A methionine at the end of a helix, flanked by arginines and followed closely by a loop proline, is the landmark of this site on a TfoX/Sxy family protein from Alphaproteobacteria. The binder is an antibody Fv. Nothing here is measured: all structures and effects on binding are model predictions.

Target sequence: MASPLSEDLAERIRAVLAGTGSLREVRMFGGLCFMLNGNMVAGTSKRGFLVRVGKDQHARALMRPDARSMEMSGRPMQGYVLVDPPPRDEQTLRDWLDLAVAFVKTLPPKPARSMQRRTL

Starting Fv: VH: QVQLVQSGAEVKKPGSSVKVSCKASGGSSGIYIVSWVRQAPGQGLEWMGRIIPRKGITNYAQKFQGRVTITADESTSTAYMELSSLRSEDTAVYYCASGVNIKVLSPLYLAIWGQGTMVTVSS VL: DIQMTQSPSSLSASVGDRVTITCRASQGVDTWLAWYQQKPGKAPKLLIYDASKLQTGVPSRFSGSGSGTDFTFTISSLQPEDIATYYCQQEDVDSGTFGGGTKVEIK

Structure prediction before any mutation:
């Protein structure tokens, strides 16, 4: 079940992203993913606050003590950063999200994916 | 308010080594990133390298690769710079500096500087 | 390592003059550039970060502009207390190269 802190973070993200374009929320992997024009821009989960900063900003973003690379199946995902703990300061949260939005807006739009395509 | 306090001036012979310390005080979180910059008399600023203790990352300028070692002790909030095989050209003021500014993607520009440590290399 | 070419190496101007200093990077660095002021016997002081953003407490007569490879630092109205040497610095993950400096004097 989602913790109160995870739901609070999701609400804070939603507030910052309001009006940013074609936004969709997709629940997956025990968290909430925010999709801008079909591309993931940010997310929340028990693993932390996820932001897609893109390859060009990845190494610079990792200089922050609270940031590390997102890994999938033990492999680093270039351009994806986990922030743990999630920012308490609203300006820092906005800075991360502005960065992610700016990057994702450079990507071609993608069709939304459905989680219900999974079988058992 | 964070302050960086460096060890005192040193006089060294050619071929020896020097280790300069830089202690952070006045802040609760200690040091995140410490950079070392030197300045020979009458000359400009020269970046030597940096350490990010929590990441286990150390970077050195090409010119100093192999002669400089930058380390940190988080328990004492102290960073160290050791320069080996000293030559007279290494006579300079050595500064530590930190960007304790944690703004996202802003590089950790050197907002806080130590007072400088004069190192004189003479025979 | 990225090279930073700063010019001029020195200049002399009157109180109230507009002063312009330039830096050129050997390769593109986006806006990852800072400007520092150093007075004799003192540690450098950060004035401008991210190419154009004023550090807290820095007078508004100081400004910066540029991106990519070409950057400009301006003092809109030179004051007697602005006598100093000014440095640009490119900052990146594995580098922090300074320009050669510009000594500013009052004539």
């Amino acid at each position: 079940m989602a913790s109160p802190l995870s739901e609070d973070l999701a609400e804070r993200i939603r507030a910052v992203l309001a009006g940013t374009g074609s936004l969709r929320e997709v629940r997956m992997f025990g968290g909430l993913c925010f999709m801008l024009n079909g591309n993931m821009v940010a997310g929340t989960s028990k693993r932390g606050f996820l932001v897609r900063v893109g390859k060009d900003q990845h190494a610079r973003a990792l200089m922050r003590p609270d940031a590390r690379s997102m890994e999938m199946s033990g492999r680093p995902m270039q351009g994806y950063v986990l922030v743990d703990p999630p920012p308490r300061d609203e300006q820092t949260l906005r800075d991360w999200l502005d960065l992610a939005v700016a990057f994702v807006k450079t990507l071609p739009p993608k069709p939304a994916r459905s989680m219900q395509r999974r079988t058992l | 308010q964070v302050q960086l306090v460096q060890s005192g001036a040193e006089v060294k012979k050619p071929g020896s080594s020097v280790k300069v310390s830089c202690k952070a005080s006045g802040g609760s979180s200690g040091i995140y990133i410490v950079s070392w910059v030197r300045q020979a008399p009458g000359q400009g600023l020269e970046w030597m390298g940096r350490i990010i203790p929590r990441k286990g990352i150390t970077n050195y300028a090409q010119k100093f690769q192999g002669r400089v070692t930058i380390t940190a002790d988080e328990s004492t909030s102290t960073a160290y710079m050791e320069l080996s095989s000293l030559r007279s050209e290494d006579t300079a003021v050595y500064y530590c500096a930190s960007g304790v500014n944690i703004k996202v993607l802003s590089p950790l520009y050197l907002a806080i500087w130590g007072q400088g440590t004069m190192v004189t290399v003479s025979s | 390592d990225i090279q930073m070419t700063q010019s001029p190496s020195s200049l002399s101007a009157s109180v109230g003059d507009r002063v312009t200093i330039t830096c050129r990077a050997s390769q593109g660095v986006d806006t990852w550039l800072a400007w520092y002021q150093q007075k004799p016997g003192k540690a450098p002081k950060l004035l401008i970060y991210d190419a154009s953003k004023l550090q807290t407490g820095v007078p508004s007569r100081f400004s910066g502009s540029g991106s990519g490879t070409d950057f400009t630092f301006t003092i809109s109205s030179l004051q007697p207390e602005d006598i100093a040497t000014y440095y640009c610095q490119q900052e990146d993950v594995d580098s922090g190269t300074f320009g050669g400096g510009t000594k500013v004097e009052i004539k």

Numbering runs sequentially along each chain. Binder residues are labelled VH or VL, and unlabelled residues belong to the target. Initially, CDR-H2 lies against target Met63 and Pro65, CDR-H3 reaches the helical residues Asp95, Trp96 and Leu99, and VL meets Arg60. Each variant is compared with its parent, the best design so far.

## Variant 1: VH 54 and 55, VL 50

The variant with VH p.Arg54Ile, VH p.Lys55Trp and VL p.Asp50Glu is predicted to bind far less avidly than the parent. In CDR-H2, VH Lys55 normally hydrogen-bonds to the backbone of Arg64 and Ala67 and rests on Pro65, which VH Arg54 only grazes. VL Asp50 has no stable contact. The variant cannot be placed reliably on the target. A rigid indole plausibly cannot replace lysine's flexible reach, though the mutations are not separated.

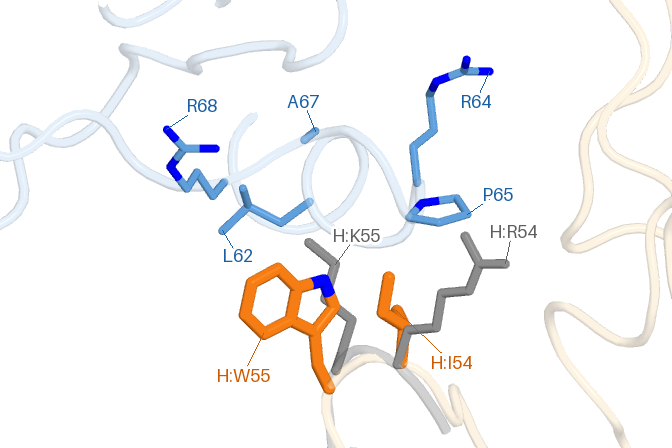
VH p.Lys55Trp and p.Arg54Ile are overlaid on the parent's pose near Arg64, Pro65 and Ala67, with old side chains gray, new ones orange and target residues blue. Here and below, any dashes link polar atoms that lie close in one sampled model; the text counts only contacts that most of the models share.

## Variant 2: VH 100, VL 91

With VH p.Val100Lys and VL p.Glu91Asn, modelled binding improves. VH 100, in CDR-H3, has no persistent contact as either residue. In CDR-L3, VL Glu91 merely brushes Arg60, whereas asparagine hydrogen-bonds to it through the backbone, suggesting that placement matters more here than opposite charge. VH Arg54 settles on Pro65 and VH Pro107 on Arg64, although VH Arg50 leaves Met63 and VH Lys55 loses its bond to Arg64. Both mutations carry forward.

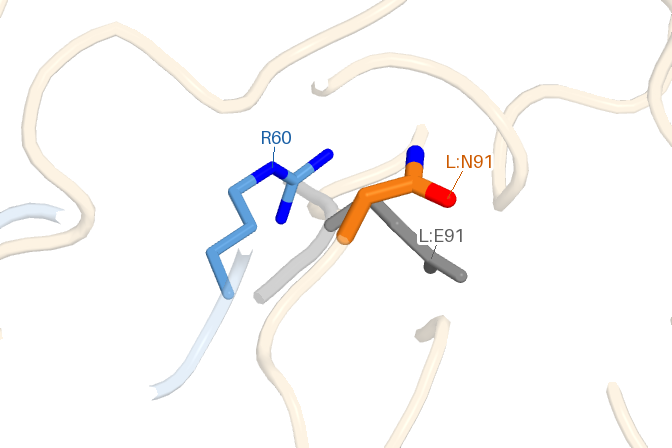
VL p.Glu91Asn is shown beside target Arg60.

## Variant 3: VH 32, VL 92

The pair VH p.Tyr32Leu and VL p.Asp92Glu is predicted to underperform the parent. VH Tyr32, in CDR-H1, lies against Pro65, a common pairing of aromatic and proline rings, and leucine does not keep that contact. The longer VL Glu92 just reaches Arg60, while VH Pro107 slips off Arg64. Lost packing may contribute, but either mutation could be responsible.

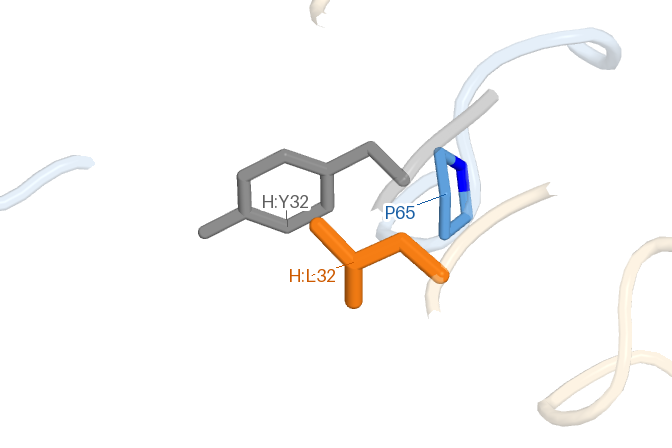
VH p.Tyr32Leu is shown beside target Pro65.

## Variant 4: VH 32 and 107

Looking at VH p.Tyr32Ser with VH p.Pro107Phe, the predicted verdict on binding is strongly favorable. Serine retains only a trace of the Pro65 contact. In CDR-H3, however, VH Pro107 meets only Arg64, whereas phenylalanine spans Arg60, Met63 and Arg64. An aromatic face suits both methionine sulfur and arginine side chains, which may explain the gain.

VH Lys55 also comes against Arg64, VH Ile57 meets Met63, and the VH Val104 backbone bonds to Arg64, while VH Tyr109 loses a hydrogen bond to Arg60. This double mutant becomes the parent.

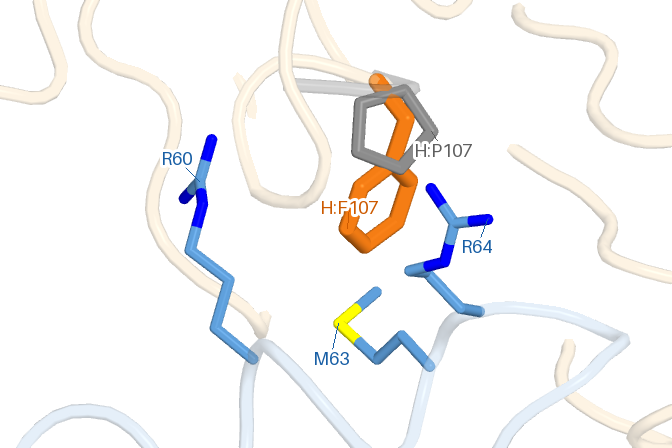
VH p.Pro107Phe is shown with target Arg60, Met63 and Arg64.

## Variant 5: VH 104 and 107

Following VH p.Val104Pro and VH p.Phe107Pro, predicted binding is reduced. VH Pro104 still sits against Asp95 and Trp96, but valine's backbone hydrogen bond to Arg64 disappears. Proline at VH 107 gives up Arg60 and Met63. Both changes thus remove interactions, and a new contact between VH Ile33 and Pro65 apparently cannot compensate.

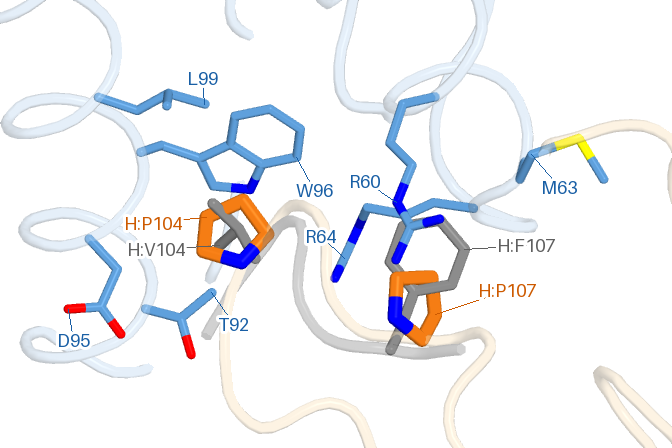
VH p.Val104Pro and p.Phe107Pro are shown with target Arg60, Met63, Arg64, Asp95 and Trp96.

## Variant 6: VH 32, 102 and 108

The variant combining VH p.Ser32Ile, p.Ile102Leu and p.Leu108Gly has lower predicted affinity than the parent. VH Ile32 reaches Pro65, and VH Leu102 gains a backbone bond to Arg64 as VH Val104 loses its own. Glycine removes the side chain that VH Leu108 lays on Met63, and VH Ile57 leaves Met63 too. The salt bridge from VH Lys103 to Asp95 also breaks. Uncovering the methionine and losing that charge pair may outweigh the gains.

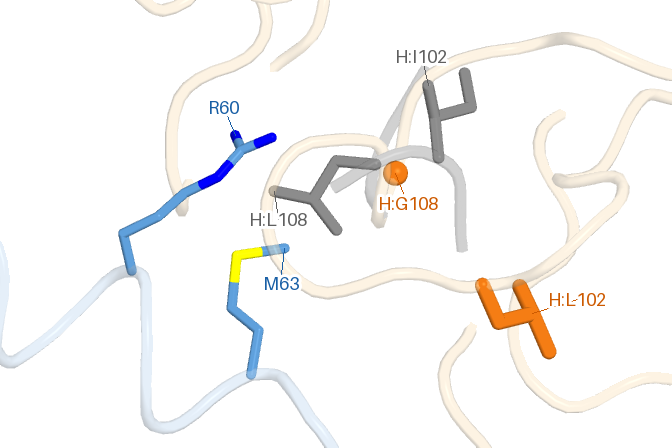
VH p.Leu108Gly and p.Ile102Leu are shown with target Arg60 and Met63.

## Variant 7: VH 31, 32 and 102

The VH p.Ile31Ser, p.Ser32Leu and p.Ile102Leu variant is predicted to bind more avidly than the parent. VH Ser31 meets Pro65, which isoleucine does not hold, while VH Leu32 gives up serine's faint contact. VH 102 skims Asp95 before and after. VH Ile33 now also rests on Pro65, and VH Leu105 on Trp96.

CDR-H1 seems to reseat around the proline. Both new leucines have appeared in variants predicted to be weaker, so context evidently matters. All three mutations pass into the new parent.

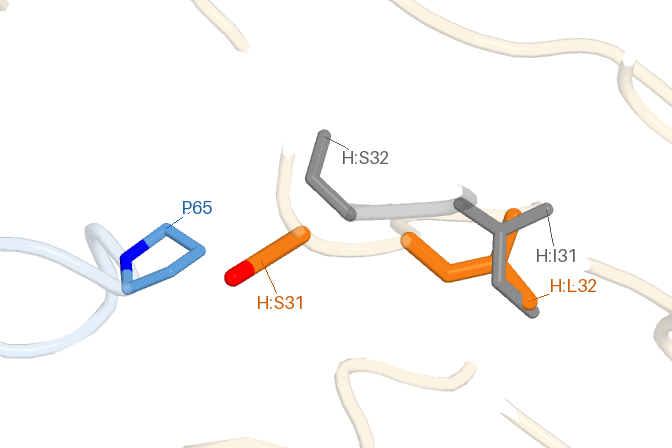
VH p.Ile31Ser and p.Ser32Leu are shown near target Pro65, with the old binder overlaid on the new pose.

## Variant 8: VH 103 and 107

With VH p.Lys103Arg and VH p.Phe107Pro, modelled binding deteriorates sharply. Arginine preserves the salt bridge to Asp95 and adds packing there. Proline again retains only Arg64, and CDR-H2 loosens: VH Ile52 leaves Pro65, and VH Lys55 leaves Met63 and Arg64. With the charge pair intact, the missing aromatic ring is the likelier cause.

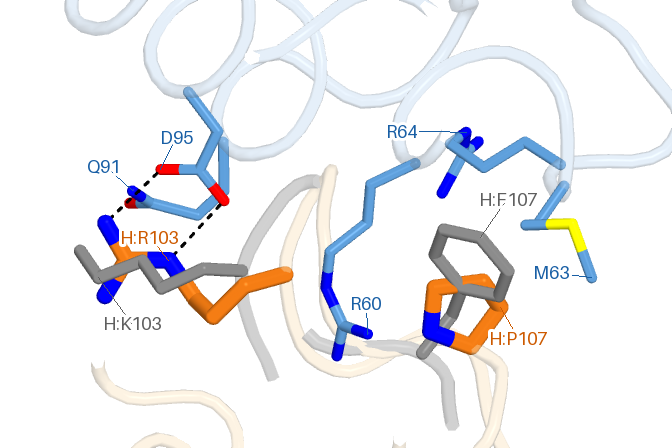
VH p.Phe107Pro and p.Lys103Arg are shown with target Arg60, Met63, Arg64 and Asp95.

## Variant 9: VH 108, VL 91

The pair VH p.Leu108Ala and VL p.Asn91Pro is predicted to fall far short of the parent. Alanine still touches Met63, though it offers less nonpolar surface. VL Asn91 bonds to Arg60 through both backbone and side chain, and proline, with no polar side chain, loses the contact altogether. VH Lys55 also releases Met63 and the Leu62 backbone. Both a looser hold on Arg60 and thinner cover for Met63 could contribute.

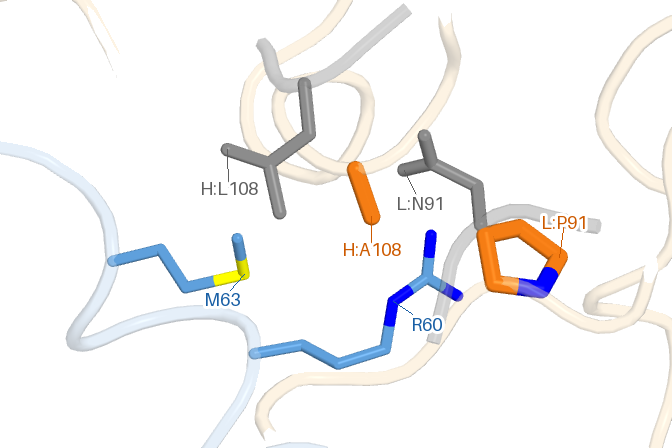
VH p.Leu108Ala and VL p.Asn91Pro are shown with target Arg60 and Met63.

## Variant 10: VH 100 and 107

For VH p.Lys100Leu with VH p.Phe107Pro, the computed verdict on binding is strongly unfavorable. Neither residue at VH 100 engages the target consistently. Proline once more abandons Arg60 and Met63, VH Lys55 comes off Met63 and Arg64, and VH Val104 trades its bond to Arg64 for simple packing. Similar losses beside a different companion mutation strengthen the case for phenylalanine.

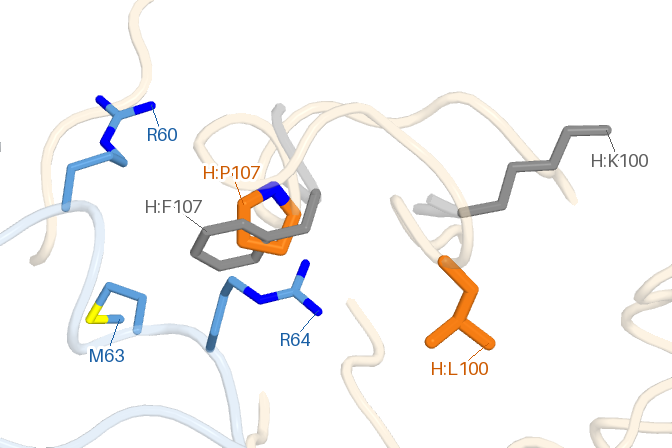
VH p.Phe107Pro and p.Lys100Leu are shown with target Arg60, Met63 and Arg64.

## Variant 11: VH 50 and 55

Following VH p.Arg50Thr and VH p.Lys55Ser, predicted binding is greatly reduced. In this parent, VH Arg50 lies on Met63, while VH Lys55 runs along Met63, Arg64 and Pro65 and bonds to the backbone of Leu62 and Ala67. The variant yields no dependable binding geometry. Short hydroxyl side chains probably lack the reach, and since tryptophan at VH 55 also accompanies a lost pose, size alone seems insufficient.

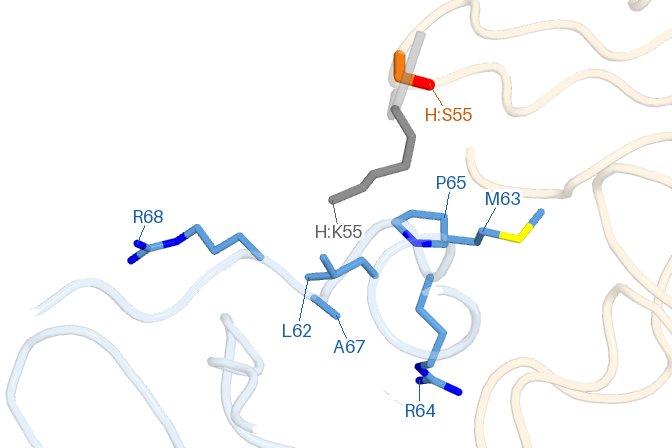
VH p.Lys55Ser is overlaid on the parent's pose beside target Leu62, Met63, Arg64, Pro65 and Ala67.

## Variant 12: VH 99 and 103, VL 31

The variant carrying VH p.Gly99Asn, VH p.Lys103Arg and VL p.Thr31Lys has lower expected affinity than the parent. VH 99 and VL 31 have no lasting contact before or after. VH Arg103 loses the Asp95 salt bridge and only brushes Arg64, and VH Leu105 leaves Trp96. Arginine makes that bridge in variant 8, so replacing glycine may instead be shifting CDR-H3.

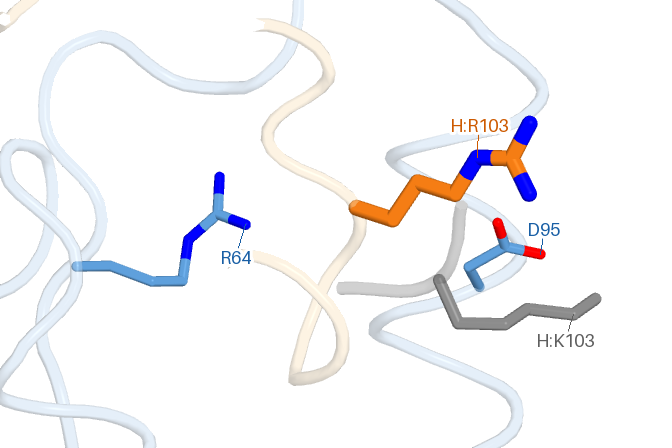
VH p.Lys103Arg is shown with target Arg64 and Asp95.

## Variant 13: VH 33 and 108

The VH p.Ile33Phe and p.Leu108Asn variant is predicted to bind less avidly than the parent. Phenylalanine loses isoleucine's contact with Pro65, and VH Ser31 and VH Ile52 withdraw from it as well, perhaps because the ring crowds the loops. Polar asparagine only skims Arg60 and Met63, a poor chemical substitute for leucine against methionine.

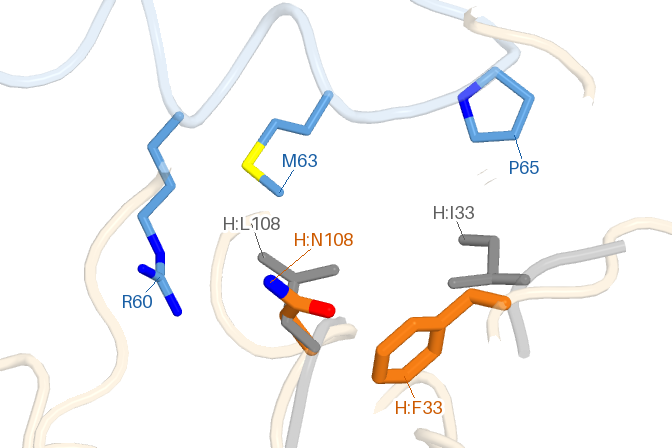
VH p.Leu108Asn and p.Ile33Phe are shown with target Arg60, Met63 and Pro65.

## Variant 14: VH 101, 103 and 107

With VH p.Asn101Gln, p.Lys103Arg and p.Phe107Pro, modelled binding deteriorates severely. Glutamine drops asparagine's marginal contact with Arg64, and arginine keeps the Asp95 salt bridge. VH Pro107 now has no sustained contact at all, and VH Ile52 and VH Lys55 lose packing as in variant 8. The ring appears to help seat CDR-H2 as well.

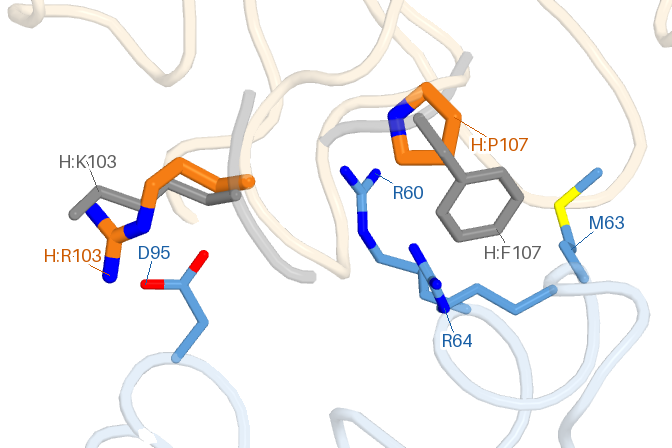
VH p.Phe107Pro and p.Lys103Arg are shown with target Arg60, Met63, Arg64 and Asp95.

## Variant 15: VH 29 and 101

The pair VH p.Ser29Phe and VH p.Asn101Gln is predicted to roughly match the parent. VH 29 stays clear of the target. This time the longer glutamine hydrogen-bonds to Arg64 and Thr92, while VH Ile52 loses Pro65. Exposed hydrogen bonds compete with water, which may explain the lack of net gain. The parent is retained.

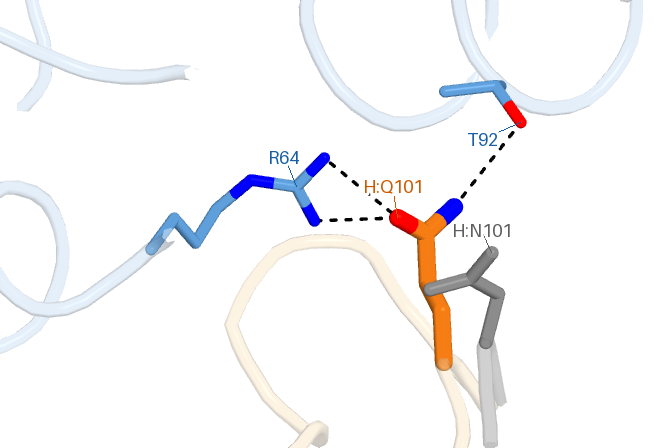
VH p.Asn101Gln is shown with target Arg64 and Thr92.

## Variant 16: VH 52 and 104

Looking at VH p.Ile52Met with VH p.Val104Thr, the predicted verdict on binding is highly unfavorable. In the parent, VH Ile52 touches Met63 and Pro65, and VH Val104 sits against Asp95 and Trp96 with its backbone bonded to Arg64. No convincing pose emerges for the variant. Methionine is more flexible than isoleucine, and threonine puts a hydroxyl in place of a methyl, so either could unsettle a close fit.

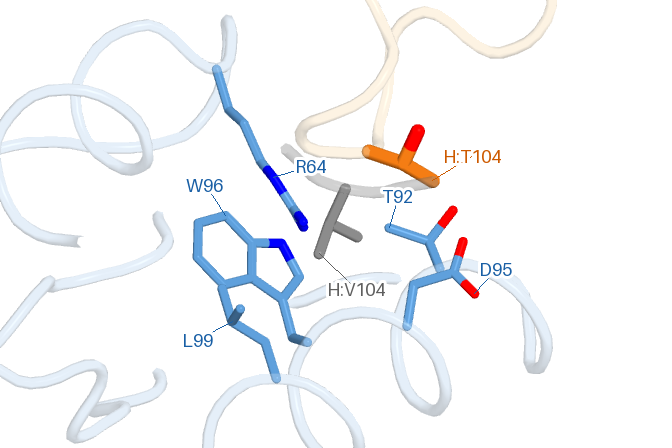
VH p.Val104Thr is shown with target Arg64, Asp95 and Trp96.

## What the target asks of a binder

Variant 7 is the best design overall, predicted to bind far better than the start and with a confidently modelled interface. It differs by VH p.Ile31Ser, p.Tyr32Leu, p.Val100Lys, p.Ile102Leu and p.Pro107Phe, and VL p.Glu91Asn.

Final Fv: VH: QVQLVQSGAEVKKPGSSVKVSCKASGGSSGSLIVSWVRQAPGQGLEWMGRIIPRKGITNYAQKFQGRVTITADESTSTAYMELSSLRSEDTAVYYCASGKNLKVLSFLYLAIWGQGTMVTVSS VL: DIQMTQSPSSLSASVGDRVTITCRASQGVDTWLAWYQQKPGKAPKLLIYDASKLQTGVPSRFSGSGSGTDFTFTISSLQPEDIATYYCQQNDVDSGTFGGGTKVEIK

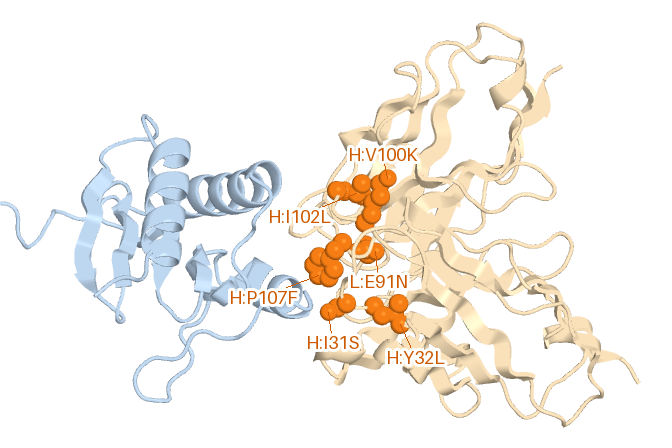
The final complex shows the target in pale blue, the binder in pale orange and the side chains that differ from the start as orange spheres.

The predictions favor an aromatic ring at VH 107 across Arg60, Met63 and Arg64, with leucine at VH 108 and isoleucine at VH 52 helping to cover Met63. They favor a long, flexible lysine at VH 55 to bond to the target backbone, asparagine at VL 91 for Arg60, and compact residues at VH 31 and 33 around Pro65. On the other helix, the preferred design pairs a positive charge at VH 103 with Asp95 and sets nonpolar VH Val104 and VH Leu105 against Trp96.

The predictions disfavor proline at VH 107 most consistently. They also argue against proline at VL 91, small or polar residues at VH 108, and replacing VH Lys55 or VH Val104, although every one of these changes comes with other mutations, so its individual cost remains an inference.